# Tuning a Small Protein Binder Against a DUF2442 Domain

The target is a DUF2442 domain-containing protein from bacteria, and the sequence below may be one domain of it. The binder, a 90-residue miniprotein, covers a surface built mostly from strands, edged by short loops and helical segments.

Target sequence: MTSLAHSETADARVKSVSIDHERLVVELRDGRAIAAPIVWYPRLSKATPEQRANWEISGAGYGIHWPDVDEDLSTEGLLRGAPAPGWNR

Starting binder sequence: MKLIEEIDEPEGTIKIFEFKDYIYKVKIFKIEKGVDINGVLYKKDNEPDQRIYIPQKFKNKKEAKEKLEKKFKAYGIDIDLTEMVDEIFQ

The predicted pose of the binder on its target:
Amino acid sequence: MTSLAHSETADARVKSVSIDHERLVVELRDGRAIAAPIVWYPRLSKATPEQRANWEISGAGYGIHWPDVDEDLSTEGLLRGAPAPGWNR
Amino acid sequence: MKLIEEIDEPEGTIKIFEFKDYIYKVKIFKIEKGVDINGVLYKKDNEPDQRIYIPQKFKNKKEAKEKLEKKFKAYGIDIDLTEMVDEIFQ
């Protein structure tokens, strides 16, 4: 029996994060991948490549924190299609 | 600020705080050095896409208070979080 890279049921904990000049892509432990335009997250959009790469998994696997730019995302928010909140826009 | 609900689960504790028109719901996981939280801040009648997610690790109360107050203030919420942070680290 081969070991699968993801669970047979939903598991929205973060496996990996990648960012290019256009998109944020978050891979979940269950094999789903969520892509969102980087412009939805102004702090990441304005960040240097080094700042974007400096992320950590938080919230028991359901969150991503970028300390250099103080940005936080959750997989719940990503799955709902939520851009950065507009309270300070 | 009022703690209005507390739910103990095997892997962590959920605490729900109410202040003004806001709810801050946080699931708290004790880790070797401090806490790891999965927090969500929202107005009581806001649409779900207006939620502010704050999933962060904090080494101690001082760090948590400083960082959470800064995050809340960035969204226009200027409030003393000492009591909330005491509850999170309890």
């Amino acid at each position: 029996m081969t070991s699968l890279a993801h669970s047979e049921t939903a598991d929205a904990r973060v496996k990996s994060v990648s960012i290019d000049h256009e998109r944020l892509v978050v891979e979940l432990r269950d094999g789903r991948a969520i892509a969102a335009p980087i412009v939805w997250y102004p702090r990441l959009s304005k960040a240097t490549p080094e700042q974007r790469a400096n992320w950590e998994i938080s919230g028991a696997g359901y969150g991503i924190h970028w300390p250099d730019v103080d940005e936080d995302l959750s997989t719940e928010g990503l799955l709902r299609g939520a851009p950065a909140p507009g309270w300070n826009r | 600020m009022k703690l209005i609900e507390e739910i103990d689960e095997p892997e962590g504790t959920i605490k729900i705080f109410e202040f003004k028109d806001y709810i801050y719901k946080v699931k708290i996981f004790k880790i070797e050095k401090g806490v790891d939280i999965n927090g969500v801040l929202y107005k009581k009648d806001n649409e779900p896409d207006q939620r502010i997610y704050i999933p962060q690790k904090f080494k101690n109360k001082k760090e948590a208070k400083e960082k959470l107050e800064k995050k809340f203030k960035a969204y226009g919420i200027d409030i003393d979080l000492t009591e909330m942070v005491d509850e999170i680290f309890q």

The centre of the covered surface is strand: Ile57 and Ser58, Tyr62 to His65, and Asp70 to Ser74. Loop residues Gly59 and Ala60 lie at one edge and Pro85 and Gly86 at another, while Arg43, Glu76, Gly77 and Arg80 sit in helices. The patch therefore offers small residues, acidic groups and scattered arginines. The binder meets it with strands 3, 4 and 5, a loop before strand 5, and its first helix.

Structures and binding effects alike are computed; plausible as they look, they are predictions, not measurements. Every mutation below is in the binder. The starting design was the first working design, and each variant was compared with the working design of its moment.

## The Gly59–Ala60 loop and the Pro85–Trp87 edge

The first variant combined D36G and L41E, both in strand 4. The binder's Asp36 lay against target Ser58 and Gly59, its side chain hydrogen-bonding to the backbone of Gly59 and Ala60. Leu41 only grazed target Trp87. With D36G and L41E on the binder, predicted binding fell far below the working design, which stayed unchanged. The model settled on no reliable pose, so new contacts cannot be read. Glycine has no side chain to replace Asp36's hydrogen bonds, which may have contributed.

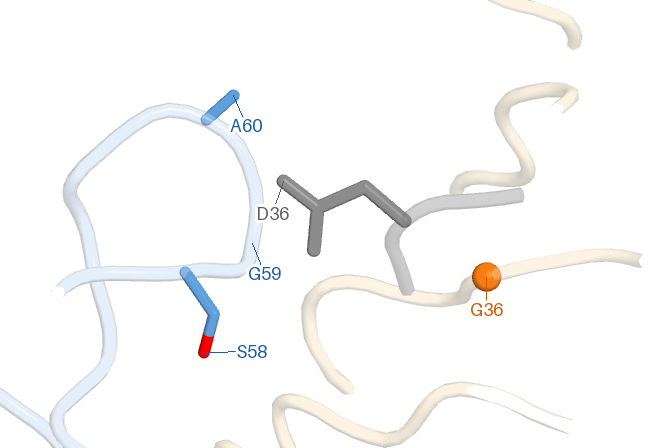
D36G in close-up, with the old side chain in gray, the new one in orange and target residues Ser58, Gly59 and Ala60 in blue. These views use one predicted model apiece and draw its polar contacts as dashes; the text counts only contacts that most of the models share.

The next variant paired I52K in strand 5 with A74H in the first helix. Ile52 rested on target Pro85 and Trp87; Ala74 made slight contact with target Arg43. Per the model, this pair probably lowered affinity for the target by a wide margin, and neither mutation was kept. Lys52 held on to Pro85 but lost Trp87, while His74 hydrogen-bonded to Arg43. The whole pose also shifted. A charged lysine is probably a poorer partner than isoleucine for a nonpolar edge.

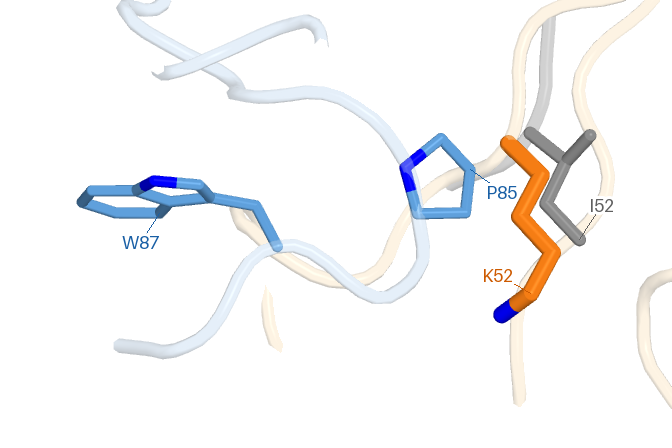
I52K in close-up, with target residues Pro85 and Trp87.

Four mutations followed: R51H in the loop, Y53F and I54P in strand 5, and A74D in the helix. Arg51 formed a salt bridge with target Glu76, Tyr53 lay against Ser74, Glu76 and Gly77, Ile54 brushed Asp72, and Ala74 touched Arg43 lightly. For the binder in complex with the target, this was predicted to be a strongly affinity-reducing change, so the working design stood. Again no dependable pose emerged. Proline fits poorly within most strands, so I54P is one suspect, but the four effects cannot be separated.

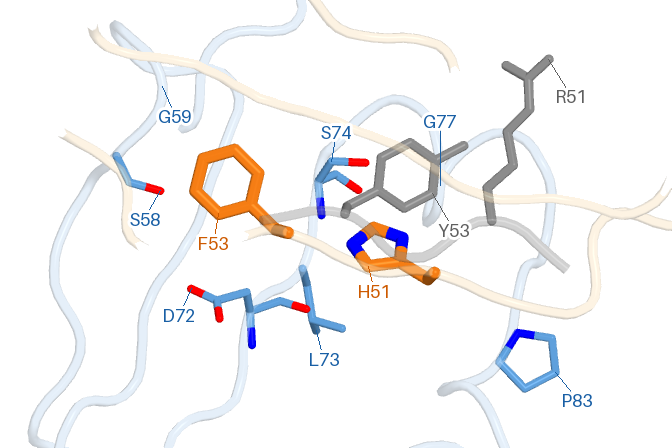
Y53F and R51H in close-up, with target residues including Ser58, Asp72, Ser74 and Gly77.

## The central strands and the Arg80 side

Another group of four comprised F29W in strand 3, P48Y in the loop, and Y53F and P55A in strand 5. Phe29 covered target Ala60, and Pro48 skimmed Arg80. Tyr53 sat against Ser74, Glu76 and Gly77. Pro55 packed against Ser58, Gly63 and Asp72, with a hydrogen bond from its backbone to Ser58. With these four on the binder, predicted binding rose above the working design, and all four were carried forward. Trp29 now covered both Gly59 and Ala60, Tyr48 lay on Arg80, and Phe53 contacted Asp72, Leu73 and Ser74. Ala55 kept its backbone hydrogen bond. The larger aromatic surface at positions 29 and 48 may have helped, though the credit is shared.

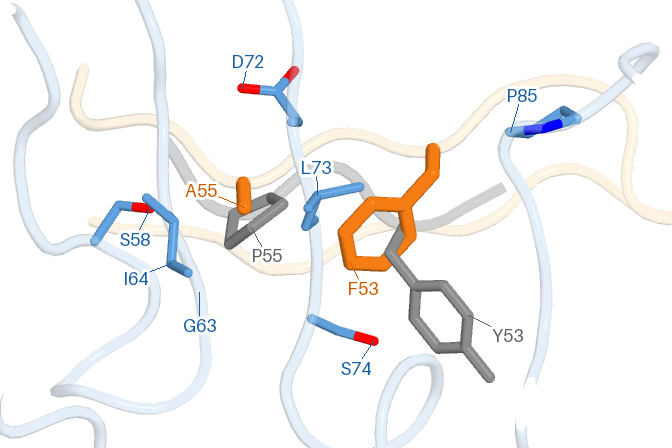
P55A and Y53F in close-up, with target residues including Ser58, Gly63, Asp72 and Ser74.

D36E, Q50N, R51F and Y75E came next. Asp36 still held the Gly59–Ala60 loop, Gln50 hydrogen-bonded to target Arg80, Arg51 lay against Arg89 despite their like charges, and Tyr75, in the helix, rested on Arg43. Per the model, the combination probably lowered affinity for the target greatly, and it was dropped. Glu36 preserved the listed contacts of Asp36, and Phe51 stayed on Arg89. Asn50 switched to a backbone hydrogen bond with Arg89, whereas Glu75 lost steady contact with the target. Losing the aromatic surface of Tyr75 is a plausible part of the decline.

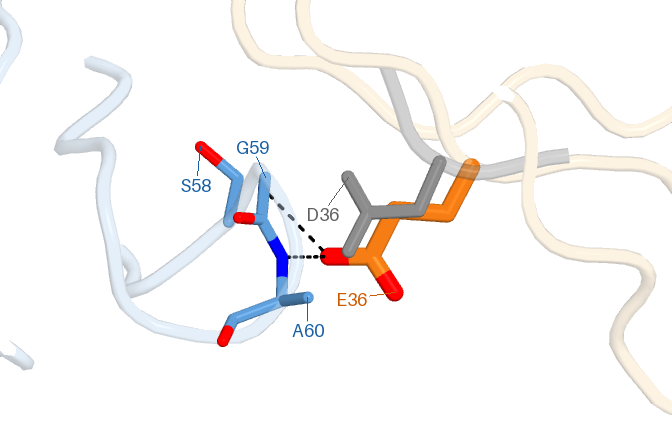
D36E in close-up, with target residues Ser58, Gly59 and Ala60.

A smaller variant joined W29N in strand 3 to K71I in the first helix. Trp29 covered target Gly59 and Ala60; Lys71 formed salt bridges with Asp70 and Asp72 and hydrogen-bonded to the backbone of Asp70. For the binder in complex with the target, W29N with K71I was predicted to be a strongly affinity-reducing change, leaving the working design as it was. Asn29 made only slight contact with Ala60, Ile71 moved onto Pro85, and the pose shifted. Isoleucine cannot supply the positive charge that had faced two acidic residues, a likely contributor alongside the lost tryptophan.

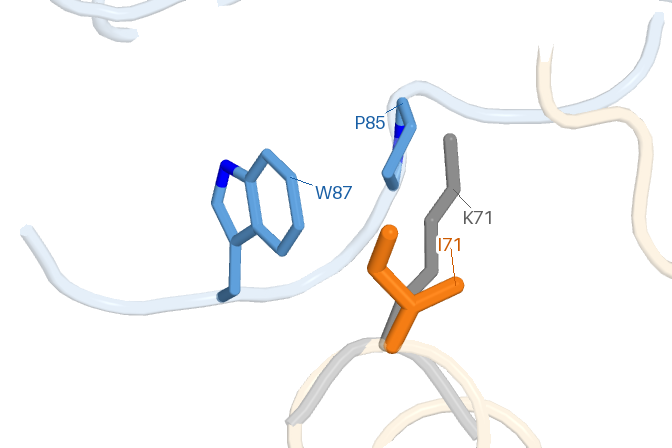
K71I in close-up, the old binder laid onto the new pose, with target residues Pro85 and Trp87.

## The helix at Arg43 and the strands at Tyr62

K67R and A74S both changed the first helix. Lys67 had no steady contact with the target, and Ala74 only touched Arg43. With K67R and A74S on the binder, predicted binding went up against the working design, which adopted both. Arg67 came just within reach of target His65, while Ser74 hydrogen-bonded to Arg43. Elsewhere, the binder's Gln56 regained contact with Asp72 and hydrogen-bonded to Asp70 and Asp72. Serine's small polar side chain probably suited Arg43, though K67R may have contributed.

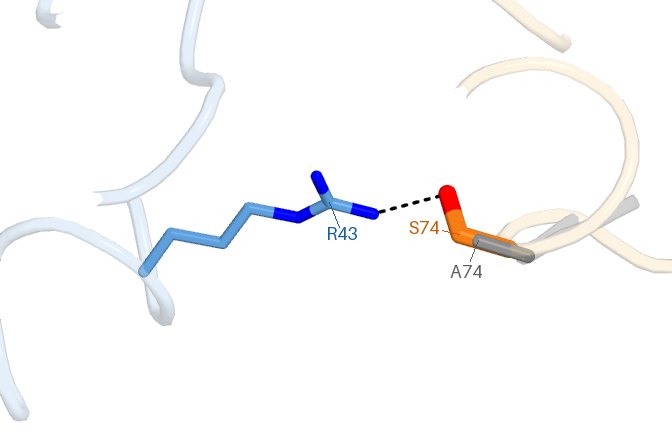
A74S in close-up, with target residue Arg43.

I37H and N38L altered neighbouring positions in strand 4. Ile37 brushed target Gly59, and Asn38 made light contact with Gly59, Tyr62 and Ser74. Per the model, the pair probably did not alter affinity for the target appreciably, and the working design was retained. His37 still brushed Gly59, while Leu38 settled more firmly on Tyr62 and Ser74. Against that, Tyr48 lost its packing on Arg80 and Gln56 its packing on Asp72. These gains and losses may have offset each other.

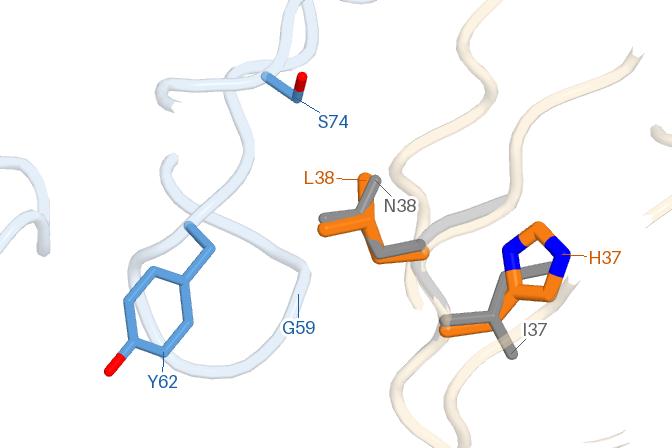
N38L and I37H in close-up, with target residues Gly59, Tyr62 and Ser74.

Q50F in the loop was then joined with A55R in strand 5. Gln50 hydrogen-bonded to target Arg80; Ala55 packed on Gly63 and Asp72 and made a backbone hydrogen bond to Ser58. For the binder in complex with the target, this was predicted to be a strongly affinity-reducing change, and neither mutation was retained. Phe50 had no steady partner. Arg55 kept the backbone bond but exchanged Asp72 for Ser74, and Tyr48 lost its packing on Arg80. Arginine's much greater size at position 55 may have disturbed the fit, while phenylalanine could not replace Gln50's hydrogen bond.

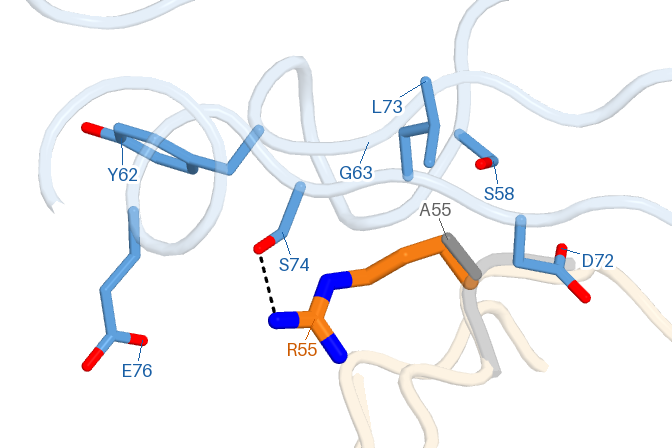
A55R in close-up, with target residues including Ser58, Gly63, Asp72 and Ser74.

N38L appeared again, this time with Q50N. Asn38 made the same light contacts with target Gly59, Tyr62 and Ser74, and Gln50 the same hydrogen bond to Arg80. With N38L and Q50N on the binder, predicted binding climbed above the working design, and both were carried forward. Leu38 made light contacts that now included Gly63, and Asn50 lay near Pro85 and Gly86. Arg51 formed a salt bridge with Glu76, although it also sat near like-charged Arg80, and Ile52 packed on Pro85. The opposite charges of Arg51 and Glu76 may account for some of the gain, but the two mutations were not separated.

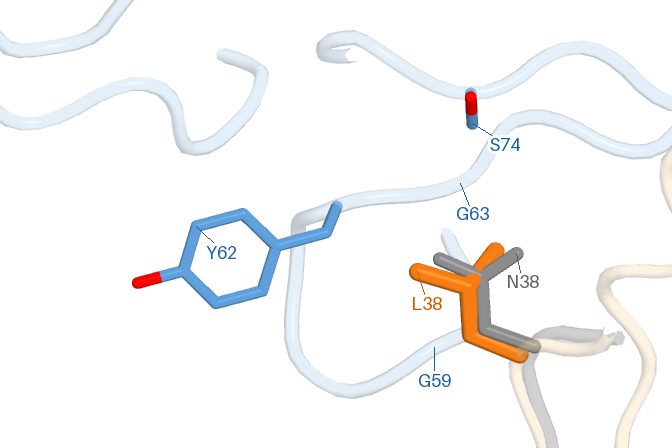
N38L in close-up, with target residues Gly59, Tyr62, Gly63 and Ser74.

## The Glu76–Arg80 helix and the strand beside it

R51Q and F53Y changed the loop and strand 5. Arg51 paired with target Glu76 close to Arg80, and Phe53 lay on Ser74 and Gly77. Per the model, the two together probably did not alter affinity for the target noticeably, so the working design remained in place. Gln51 hydrogen-bonded to Arg80, and Tyr53 kept the contacts of Phe53. Glutamine gave up the salt bridge but also removed a like-charge encounter, which could explain the balance.

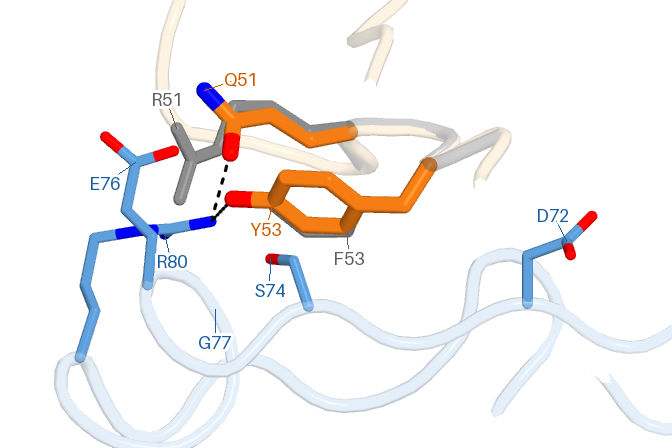
F53Y and R51Q in close-up, with target residues including Ser74, Glu76, Gly77 and Arg80.

I37T in strand 4 was tried with A55I in strand 5. Ile37 brushed target Gly59; Ala55 packed on Gly63 and made backbone hydrogen bonds to Ser58 and Asp72. For the binder in complex with the target, I37T with A55I was predicted to be an affinity-neutral change, and it was not adopted. Thr37 touched Gly59 as before, while Ile55 spread across Ser58, Gly63, Asp72, Leu73 and Ser74. Lys71, however, lost its salt bridge with Asp70, which may have offset the added nonpolar contact.

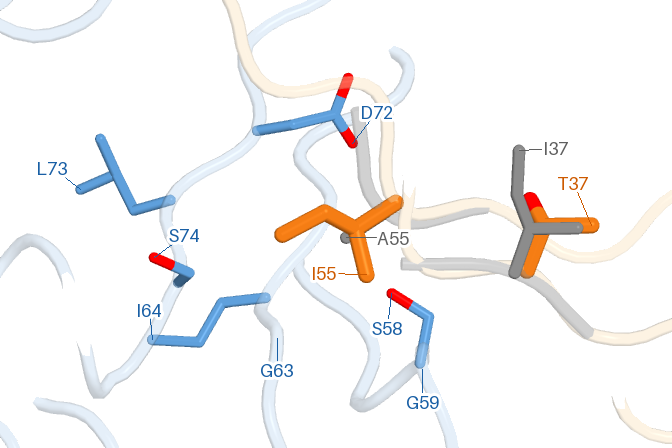
A55I and I37T in close-up, with target residues including Ser58, Gly63, Asp72 and Ser74.

N50D and I54F changed two lightly engaged positions: Asn50 was near target Pro85 and Gly86, and Ile54 brushed Asp72. With both on the binder, predicted binding stayed about level with the working design, which was kept. Asp50 packed on Pro85, and Phe54 touched Asp72 no more firmly than isoleucine had. Neither original side chain contributed much contact, which probably limited the effect.

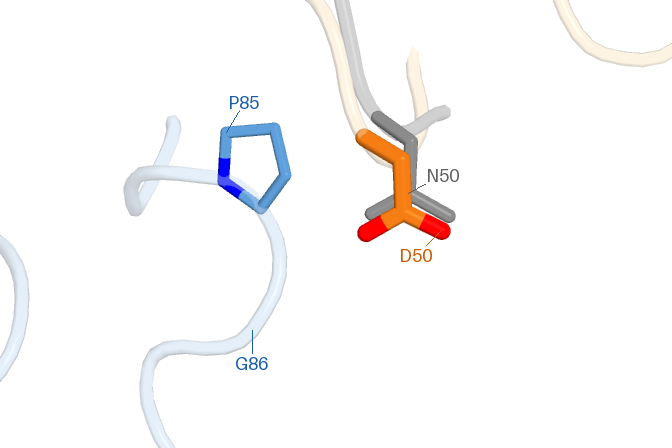
N50D in close-up, with target residues Pro85 and Gly86.

## The first helix and strand 5 together

K71R and Y75S both fell in the first helix. Lys71 held target Asp70 and Asp72 with salt bridges, near Arg43, and Tyr75 packed on Arg43 and Pro85. Per the model, this variant probably lowered affinity for the target, plainly though not drastically, and the working design stayed put. Arg71 preserved the salt bridges, but Ser75 had no steady contact. Arg51 also lost Glu76, and Ile52 lost Pro85. Serine is too small to replace tyrosine's aromatic surface, a likely part of the loss.

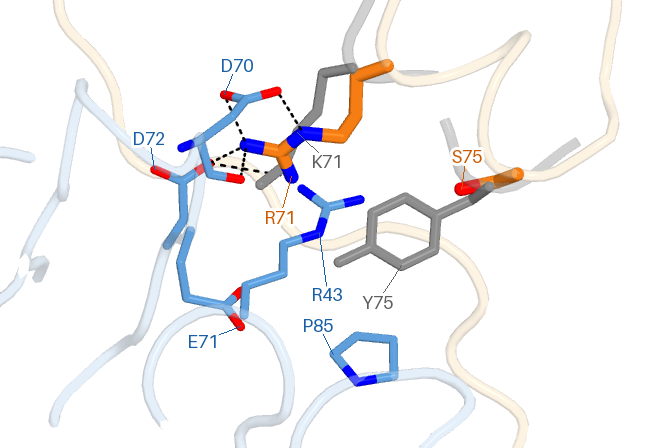
K71R and Y75S in close-up, with target residues including Arg43, Asp70, Asp72 and Pro85.

L38D, F53Y, K57M and K71M spanned the strands and helix. Leu38 lightly touched target Gly59, Tyr62, Gly63 and Ser74; Phe53 lay on Ser74 and Gly77; Lys57 grazed Ile57 and Ser58; and Lys71 held its acidic partners. For the binder in complex with the target, this was predicted to be a strongly affinity-reducing change, and none of it was kept. Asp38 hydrogen-bonded to Ser74, Tyr53 to Glu76, and Met57 still grazed Ser58. Met71 packed on Asp70 without a charge to pair with it, a probable contributor to the loss.

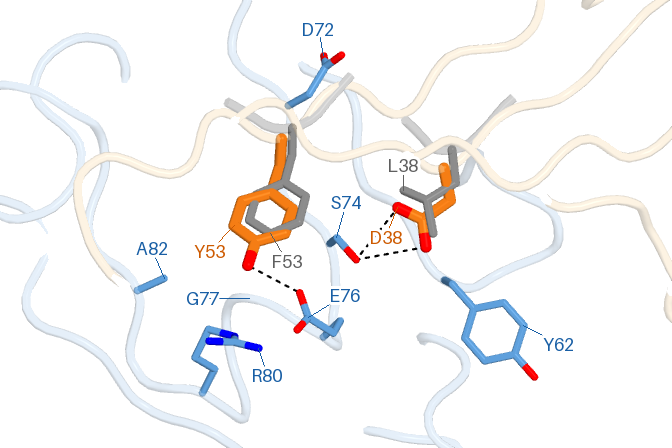
F53Y and L38D in close-up, with target residues including Tyr62, Ser74, Glu76 and Gly77.

R51M was paired with A55I. Arg51 bridged to target Glu76, and Ala55 packed on Gly63 with backbone hydrogen bonds to Ser58 and Asp72. With R51M and A55I on the binder, predicted binding dropped below the working design, though not by a wide margin, and neither was adopted. Met51 packed on Arg80. Ile55 gained packing on Ser58, Asp72 and Ser74, but those backbone bonds were gone. Methionine can offer neither a charge to Glu76 nor a polar group to Arg80, which may have mattered.

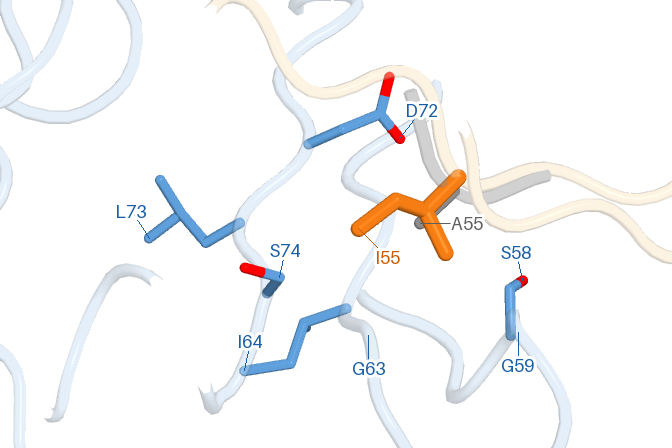
A55I in close-up, with target residues including Ser58, Gly63, Asp72 and Ser74.

A55H in strand 5 was combined with Y75W in the helix. Ala55 had the same packing and backbone bonds, and Tyr75 rested on target Arg43 and Pro85. Per the model, this pair probably lowered affinity for the target severely, and the working design was left intact. Yet His55 kept both backbone bonds and added contacts with Asp72, Leu73 and Ser74, while Trp75 retained both of tyrosine's partners. The listed contacts do not explain the result.

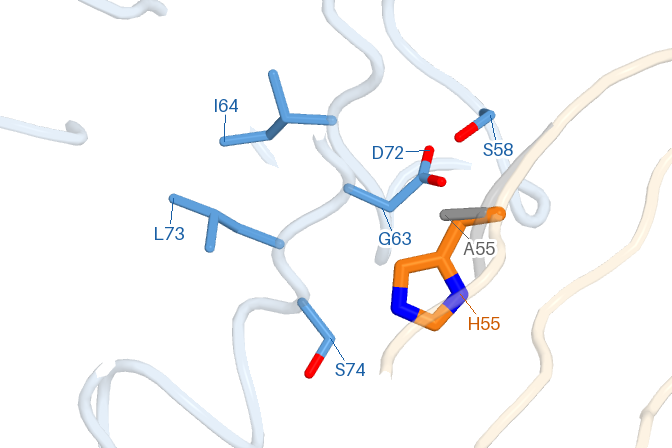
A55H in close-up, with target residues including Ser58, Gly63, Asp72 and Ser74.

The overall best was therefore the working design established by N38L and Q50N, which also carried F29W, P48Y, Y53F, P55A, K67R and A74S. Its predicted binding was far better than that of the starting design.

Final binder sequence: MKLIEEIDEPEGTIKIFEFKDYIYKVKIWKIEKGVDILGVLYKKDNEYDNRIFIAQKFKNKKEAKERLEKKFKSYGIDIDLTEMVDEIFQ

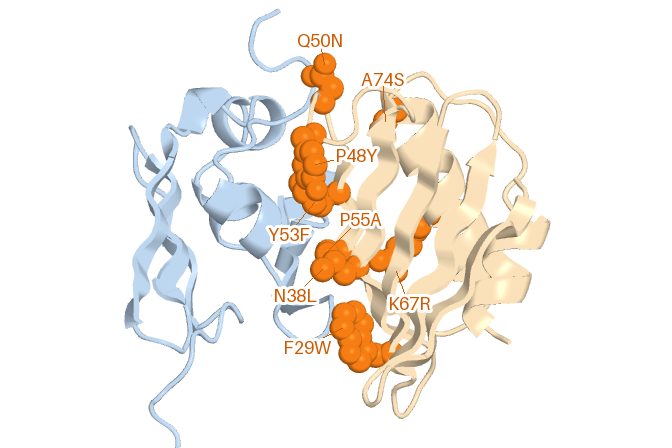
The whole final complex, with the target in pale blue, the binder in pale orange, and side chains that differ from the start as orange spheres.

## What this target wants from a binder

The predictions favor a broad aromatic residue at position 29 over target Gly59 and Ala60, with tryptophan in the best design. Asp36 should stay: both replacements came in much weaker variants, even though glutamate kept its contacts. Position 71 needs a positive charge facing target Asp70 and Asp72. Both nonpolar replacements accompanied large predicted losses, while arginine kept the salt bridges in a variant weakened alongside Y75S.

Tyr75 is best left alone, since glutamate, serine and tryptophan all appeared in weaker variants, though never by themselves. Nearby, serine at position 74 suits target Arg43. At position 55, alanine is the safest choice: isoleucine brought no predicted gain, and arginine and histidine came with large losses.

Toward target Glu76 and Arg80, arginine at position 51 is favored, with glutamine apparently tolerated; the nonpolar replacements and histidine came in weaker variants. Tyrosine at position 48 can cover Arg80, and position 53 seems to accept phenylalanine or tyrosine. Ile52 is worth keeping nonpolar against Pro85. Leucine at position 38 is acceptable, and position 50 tolerates asparagine or aspartate.

The main things to avoid are losing the charge at position 71, giving up the aromatic ring at position 75, and placing bulky polar side chains at position 55. Because the mutations were always tested in groups, these remain predicted preferences rather than proven rules.